# Side-chain substitutions in a minibinder against UPF0246 protein CMJ37_00645

The starting design is a 90-residue helical minibinder, modelled against the UPF0246 protein CMJ37_00645 from Phycisphaerae. It meets the target mainly through its second and third helices and nearby loops. All structures and binding effects here are computed and would need confirming by experiment.

Target sequence: MLAVISPAKRLGTCPLPKSIETTAPRMANESRKLVELMRTFDAAGLSELMHISSSLAEENVQRFAAWKRTCTGDAEPAVCLFQGDVYRGLAVDGWKATDHRRAASHLRILSGLYGLLRPHDMILPHRLEMGTKLDHDRGRGLPAWWGTQITTALTEDLQQAKSKAIVNLASAEYAKAVQWDALPVPSVTCAFQESKGGKHRTLAAFAKPARGMFARWMLQAKPKSTEDLKAFNVDGYTFVPSASDESTLVFRRPQPAAA

Starting binder sequence: GPLEALESLFDDPGLFRRALDRLKESVRDFIEERARRGDDIDDDELDELELEEGLSYVLDDDEDEADRRAVRRAFRELYREAAREWRRRR

Co-folded model of the target and the binder:
């Protein structure tokens, strides 16, 4: 069963077993066109466009200037480059070669610059979030840039994996790039909540690592249907039928004991 | 104080402590990233764009606005504390 996750703003590296083959991003020609457009911005322009500090904007001017369709130098597997809270939950540093091979078939990463990434697609460090309000010849924003291309790639990957459903573990920002109703299988979203005294709270600091833990659990548990997803019980989370429906699965955990 | 607004989002001190610890980790990561880029960590204050950059590591675009305000205040305060600590170690 296929899962989709967001990228991360924090970047880094991780070890990749030598037996794991790397691949080129499938939409690199479209990425090159976006980079050509991004190169027209100076640091002040990027700072305004992306609401980032001047120093991060300067770094990204340099990154776009040095970007190449064929990866060299700083290129990393996508699943290793991204290091944010979702990726803490994935815990890729602890993956064996078999985990990486399962991820190659069952995990996809949305990207503003690259469209749809496989875990071992070799990509360069960058900042271009899907929610960026970039004007271009296809409209405004990156969902308009990608059009149906991400959905088409997901459809092919779902058919190749014989996946009966797709699990959306991406943020709303990134999920906007996918035409979910056009996919050949149903989609399911997961919500992760902290419970105490009958109150239930969602906060990104907990929910993002939980999305990563869910994706990792799917690689190990190998769910074949949406019913199988209800067995998720990592880190104290359990399925809550009364809060769930056919397209949204709610998981809750009791408040952890005081340390 | 700014941390009291964050605390008010939680009924329980234990859950607040876990949220605070994750936020502190994110502040340290942000300082390390700024230092890697050659940013000056001598200033205890973040401008609005620096703050928005830091918050982007912690928040989603769909977070509740009251939660965003509470996290923003806490992040700014924790940044001051962590920046002083980072400078003492350098």
């Amino acid at each position: 069963m296929l899962a989709v996750i967001s990228p991360a703003k924090r970047l880094g590296t991780c070890p990749l077993p030598k037996s794991i083959e790397t691949t080129a991003p499938r939409m690199a020609n479209e990425s090159r066109k976006l980079v050509e457009l991004m190169r027209t911005f100076d640091a002040a322009g990027l700072s305004e466009l992306m609401h980032i500090s001047s120093s991060l904007a300067e770094e990204n001017v340099q990154r776009f200037a040095a970007w190449k369709r064929t990866c060299t130098g700083d290129a990393e597997p996508a699943v290793c480059l991204f290091q944010g809270d979702v990726y803490r939950g994935l815990a890729v540093d602890g993956w064996k070669a078999t985990d990486h091979r399962r991820a190659a078939s069952h995990l996809r990463i949305l990207s503003g610059l690259y469209g749809l990434l496989r875990p071992h697609d070799m990509i360069l460090p960058h900042r271009l979030e899907m929610g960026t309000k970039l004007d271009h010849d296809r409209g405004r924003g990156l969902p308009a840039w990608w059009g149906t291309q991400i959905t088409t790639a997901l459809t092919e990957d779902l058919q190749q994996a014989k996946s009966k459903a797709i699990v959306n573990l991406a943020s709303a920002e990134y999920a906007k790039a996918v035409q979910w109703d056009a996919l050949p299988v149903p989609s399911v979203t997961c919500a992760f909540q902290e419970s105490k005294g009958g109150k239930h709270r969602t906060l990104a600091a907990f929910a993002k690592p939980a999305r990563g833990m869910f994706a990792r659990w799917m690689l190990q548990a190998k769910p074949k249907s949406t019913e199988d997803l209800k067995a998720f019980n990592v880190d104290g989370y359990t399925f809550v039928p009364s809060a769930s429906d056919e397209s949204t699965l709610v998981f809750r955990r009791p408040q952890p004991a005081a340390a | 104080g700014p941390l009291e607004a964050l605390e008010s989002l939680f009924d329980d001190p234990g859950l607040f402590r876990r949220a605070l610890d994750r936020l502190k980790e994110s502040v340290r990561d942000f300082i390390e990233e700024r230092a890697r880029r050659g940013d000056d960590i001598d200033d205890d204050e973040l401008d609005e764009l620096e703050l928005e950059e830091g918050l982007s590591y912690v928040l989603d675009d769909d977070e509740d606005e009251a939660d965003r305000r509470a996290v923003r205040r806490a992040f700014r305060e924790l940044y001051r504390e962590a920046a002083r600590e980072w400078r003492r170690r350098r």

The binder's first loop and the beginning of helix 2 lie against a nonpolar patch formed by target Leu203, Phe206 and Pro209. Farther along, helix 2 makes salt bridges with target Arg10, Arg88 and Glu59. Helix 3 runs past target His51, Ile52 and Lys9, and the acidic loop after it approaches target Lys208 and Arg211.

Each variant is made from, and compared with, the reference: the best design so far, initially the starting one. Substitutions are always in the binder.

## Arg22→Val

Arg22, in helix 2, rests against target Pro209. With valine here, predicted affinity decreases sharply, and the calculation cannot place the binder reliably. A short, branched side chain probably lacks arginine's reach, and it is also less suited to a helix.

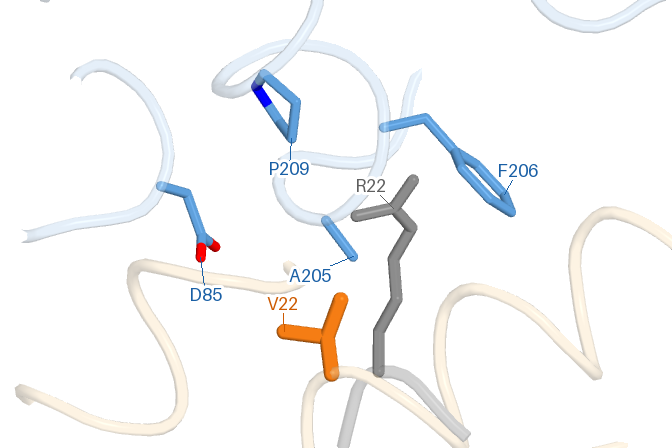
Arg22→Val overlaid on the reference pose, with the old side chain gray, the new one orange, and target Asp85, Ala205, Phe206 and Pro209 blue. Here and below, any dashes link polar atoms that lie close in one sampled model; some don't hold up in repeat predictions, and the text doesn't count them.

## Asp61→Pro

Loop residue Asp61 hydrogen-bonds to the backbone of target Glu173, while lying near that residue's negative charge. Proline is strongly disfavored by the calculation and gives no dependable binding geometry. Any relief from repulsion may be outweighed by losing the hydrogen bond and constraining the loop with proline's ring.

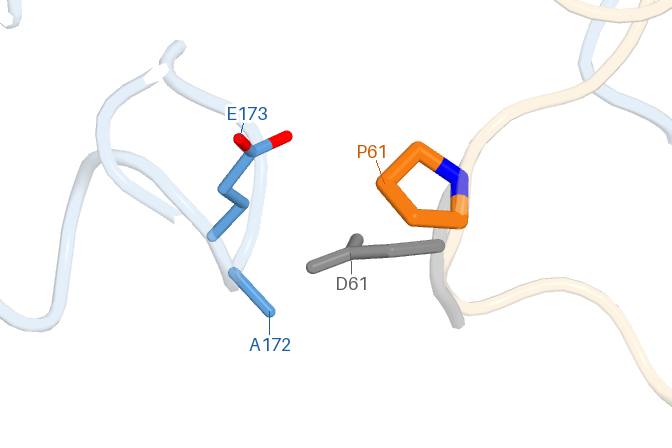
Asp61→Pro overlaid on the reference pose, beside target Ala172 and Glu173.

## Arg18→Trp

Arg18, in helix 2, sits near another positive side chain, target Arg253. The tryptophan variant is a much poorer predicted binder, with no well-defined position on the target. The rigid indole may not fit where a flexible arginine does, so a nearby like charge is not enough to mark a residue as dispensable.

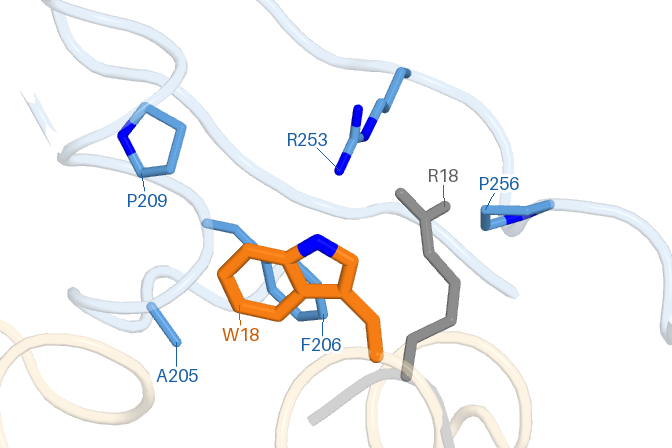
Arg18→Trp overlaid on the reference pose, near target Phe206, Pro209, Arg253 and Pro256.

## Asp11→Glu

Asp11, in the first loop, has no consistent partner on the target, and glutamate lengthens it by one methylene. The result is a large predicted loss and an uncertain pose. The contacts do not explain this, though aspartate may help shape the loop.

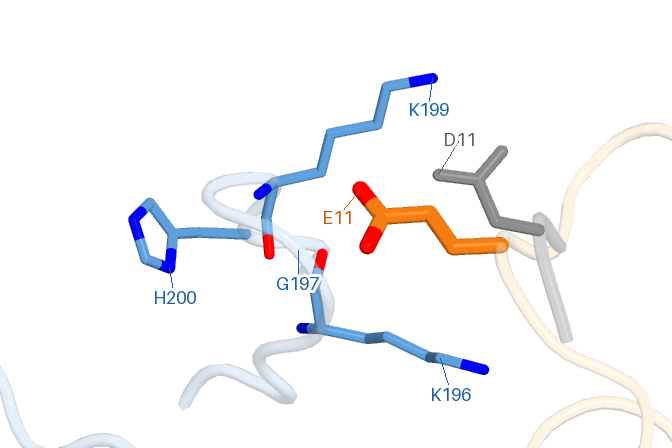
Asp11→Glu overlaid on the reference pose, near target Lys196, Gly197, Lys199 and His200.

## Asp60→Glu

Asp60, in the loop after helix 3, lies against target Lys208 and forms a salt bridge with target Arg211. Predicted affinity increases with glutamate, and this variant becomes the reference.

Glu60 keeps both interactions, while binder Leu49 gains contact with target Ser53. The longer side chain may let the charges pair with less strain. The same exchange fares very differently at positions 11 and 60, so even a conservative substitution must be judged in its setting.

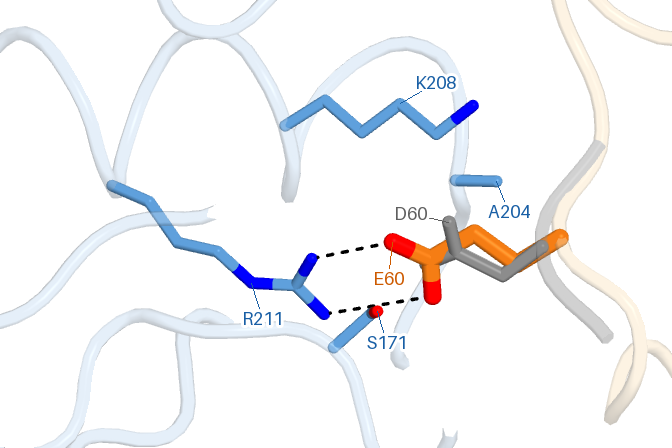
Asp60→Glu with target Ser171, Ala204, Lys208 and Arg211.

## Tyr57→Trp

In helix 3, Tyr57 leans on target Lys9. Tryptophan is favored by the calculation and joins Glu60 in the reference.

Trp57 touches both Lys9 and Arg10 of the target, and its broader ring plausibly covers more of these long side chains. Elsewhere, binder Asp12 meets target Pro256, binder Arg37 loses its hydrogen bond to target Ser55, and binder Leu49 loses contact with target Ile52 and Ser53.

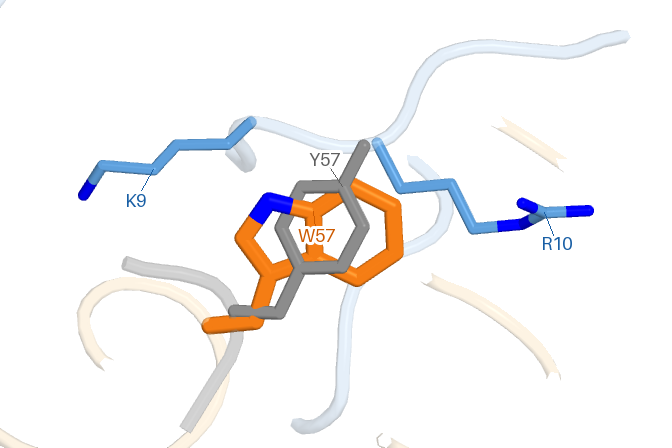
Tyr57→Trp beside target Lys9 and Arg10.

## Phe10→Ser

Phe10, in the first loop, packs against target Phe206 in the reference. Serine brings a large predicted loss, leaving the binder without a convincing placement. A small hydroxyl-bearing side chain presumably cannot replace an aromatic ring against this nonpolar patch.

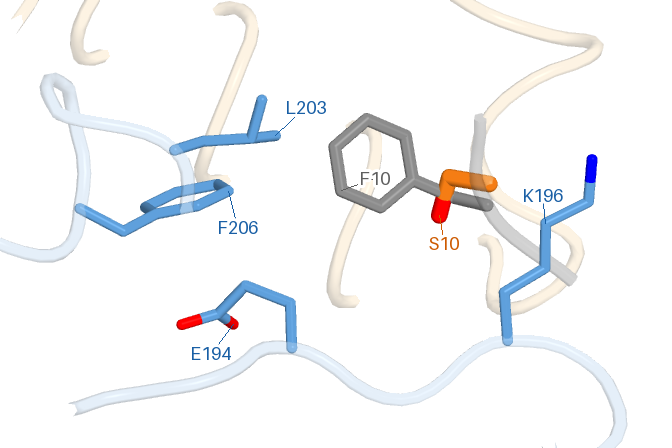
Phe10→Ser overlaid on the reference pose, near target Glu194, Lys196, Leu203 and Phe206.

## Asp67→Ala

Asp67, in helix 4, touches target Arg201 and Leu203 and forms a salt bridge with the arginine. Alanine makes a far poorer predicted binder.

Ala67 has no lasting target contact, and the binder shifts. Binder Glu25 loses its salt bridge to target Arg88, while binder Asp12 and Trp57 part from target Pro256 and Lys9, respectively. Alanine removes both charge and bulk, so this variant alone cannot show which matters.

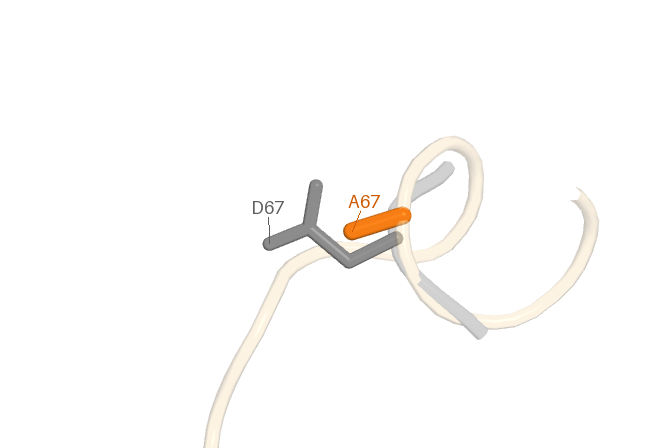
Asp67→Ala with the reference binder overlaid on the variant's pose and no target residue near enough to draw.

## Ser56→Asp

Ser56, in helix 3, sits against target Lys9. When it becomes aspartate, predicted affinity decreases.

The binder adopts a different pose, in which Asp56 contacts target Ala204, makes a backbone hydrogen bond with target Ala205 and pairs with target Lys208. It also lies near the negative charge of target Asp85. The added carboxylate may be hard to accommodate in the original arrangement, and new local contacts need not improve the interface as a whole.

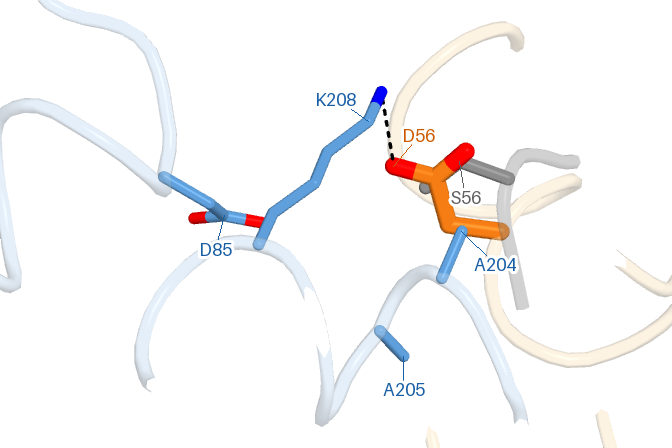
Ser56→Asp with the reference binder overlaid on the variant's pose, near target Asp85, Ala204, Ala205 and Lys208.

## Glu60→Gln

Glu60 touches target Ala204 and Lys208 and pairs with target Arg211. Glutamine, similar in size but neutral, is disfavored by the calculation, so Glu60 stays.

Gln60 retains only the contact with target Lys208. Hydrogen bonds return elsewhere, from binder Arg37 to target Ser55 and from the backbone of binder Leu59 to target Lys208, but apparently do not compensate. Together with the aspartate comparison, this suggests that position 60 benefits from both length and negative charge.

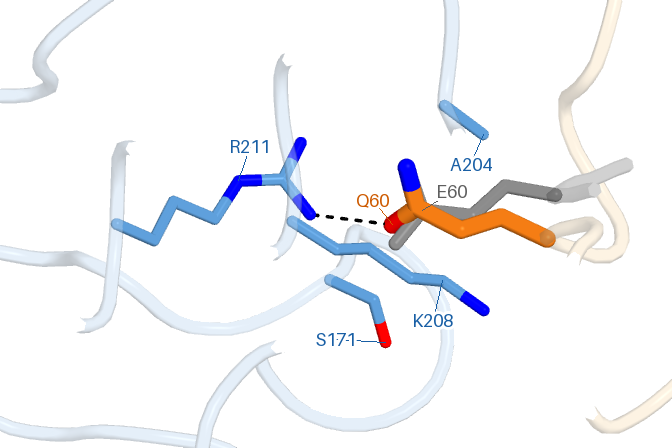
Glu60→Gln with target Ser171, Ala204, Lys208 and Arg211.

## Ala19→Tyr

Ala19, in helix 2, touches target Phe206. Tyrosine produces a large predicted gain and is carried forward with Trp57 and Glu60.

Tyr19 spreads across target Leu203, Ala205 and Phe206, probably covering nonpolar surface that a methyl group leaves open. Among other adjustments, binder Ser56 gains a backbone hydrogen bond to target Lys208 and binder Leu49 regains target Ile52, while binder Trp57 loses contact with target Lys9.

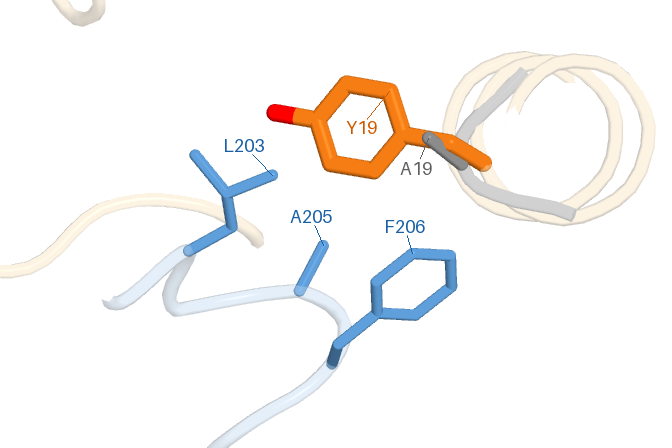
Ala19→Tyr beside target Leu203, Ala205 and Phe206.

## Glu33→Asp

Glu33, in helix 2, lies near the like charge of target Glu59. Shortening it to aspartate makes predicted affinity decrease steeply, and no reliable pose emerges. The contacts offer no clear explanation, but aspartate keeps the negative charge while being a weaker helix former, which may unsettle helix 2.

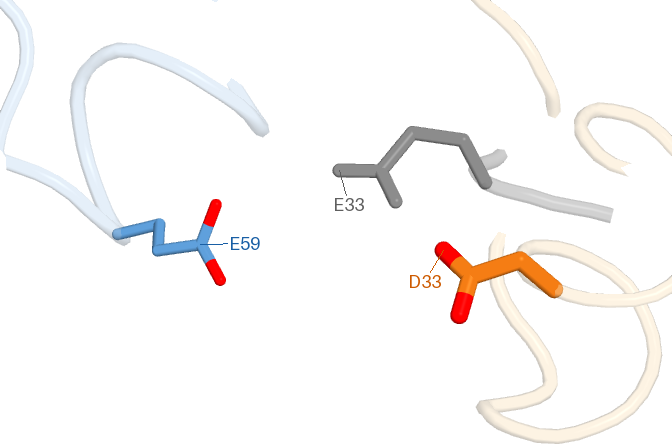
Glu33→Asp overlaid on the reference pose, near target Glu59.

## Asp67→Leu

In the current reference, Asp67 still forms its salt bridge with target Arg201. The leucine variant is a better predicted binder and becomes the reference.

Leu67 only grazes target Arg201 and Leu203. Contacts in the binder's first loop change: Asp11 and Asp12 gain salt bridges to target Lys199 and Lys196, respectively, while binder Ser8 loses a backbone hydrogen bond to target Lys196 and binder Phe10 leaves target Leu203.

A charge at position 67 thus appears unnecessary here. Leucine may supply bulk that alanine lacks, or act indirectly through the loop, although the alanine variant also lacks Tyr19, which limits the comparison.

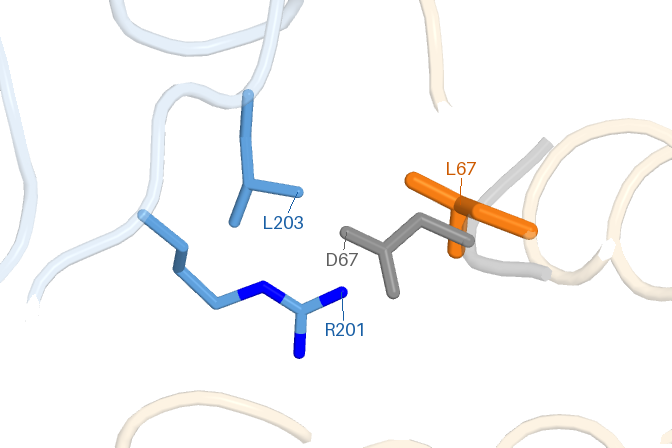
Asp67→Leu near target Arg201 and Leu203.

## Leu49→Ser

Leu49, in helix 3, rests on the target loop at His51, Ile52 and Ser53. Predicted affinity is essentially unchanged with serine, and the reference keeps leucine.

Ser49 makes only glancing contact with this region, while binder Glu53 gains a hydrogen bond to the backbone of target Ser53. That bond may offset the lost packing, or the packing may contribute little in the first place.

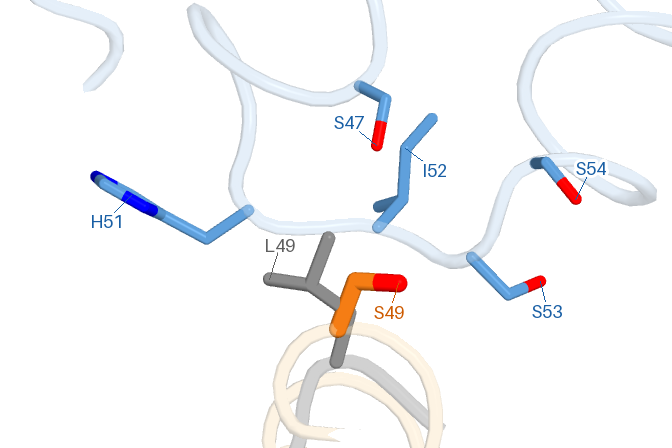
Leu49→Ser near target Ser47, His51, Ile52, Ser53 and Ser54.

## Ser56→Gly

Ser56 still touches target Lys9, and glycine removes its side chain altogether. The calculation strongly disfavors this variant and finds no trustworthy pose. Glycine's flexibility may loosen helix 3, besides giving up the side-chain contact. Serine may suit the position by being compact and neutral without that flexibility.

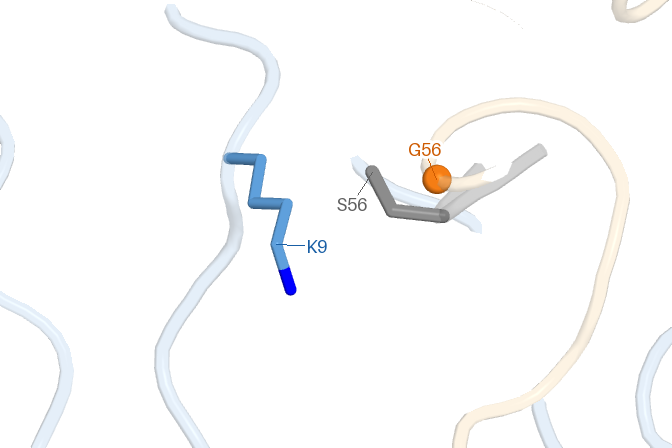
Ser56→Gly overlaid on the reference pose, beside target Lys9.

## Ala19→Tyr + Tyr57→Trp + Asp60→Glu + Asp67→Leu

The best design of the series combines these four substitutions. It is a far better predicted binder than the starting design, and its interface is modelled with confidence.

Final binder sequence: GPLEALESLFDDPGLFRRYLDRLKESVRDFIEERARRGDDIDDDELDELELEEGLSWVLEDDEDEALRRAVRRAFRELYREAAREWRRRR

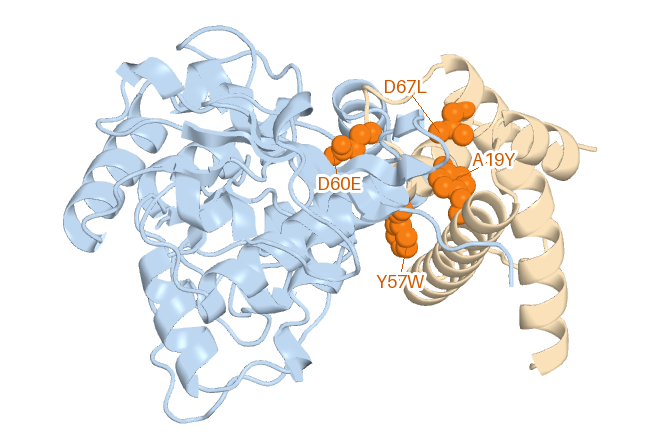
The whole final complex, with the target pale blue, the binder pale orange and the side chains that differ from the start as orange spheres.

## What this target wants from a binder

The predictions favor broad coverage of target Leu203, Ala205 and Phe206, with tyrosine at binder position 19 and phenylalanine retained at 10. They also favor the long, flexible binder Arg18 and Arg22 over the replacements tried. In the final model both touch target Phe206, with the first hydrogen-bonding to target Gln255 and the second pairing with target Asp85.

Around this patch, the calculation prefers glutamate at binder position 60 to reach target Arg211, tryptophan at 57 against target Arg10, and leucine at 67. Binder Asp11, Asp12, Glu25 and Asp29 supply further acidic partners for the target's lysines and arginines, while binder position 49 tolerates either leucine or serine.

The predictions argue against trimming binder positions 10 and 22, and against alanine at 67, a neutral amide at 60, proline at 61, and glycine or aspartate at 56. They also warn against treating the two acids as interchangeable, preferring aspartate at 11 but glutamate at 33 and 60.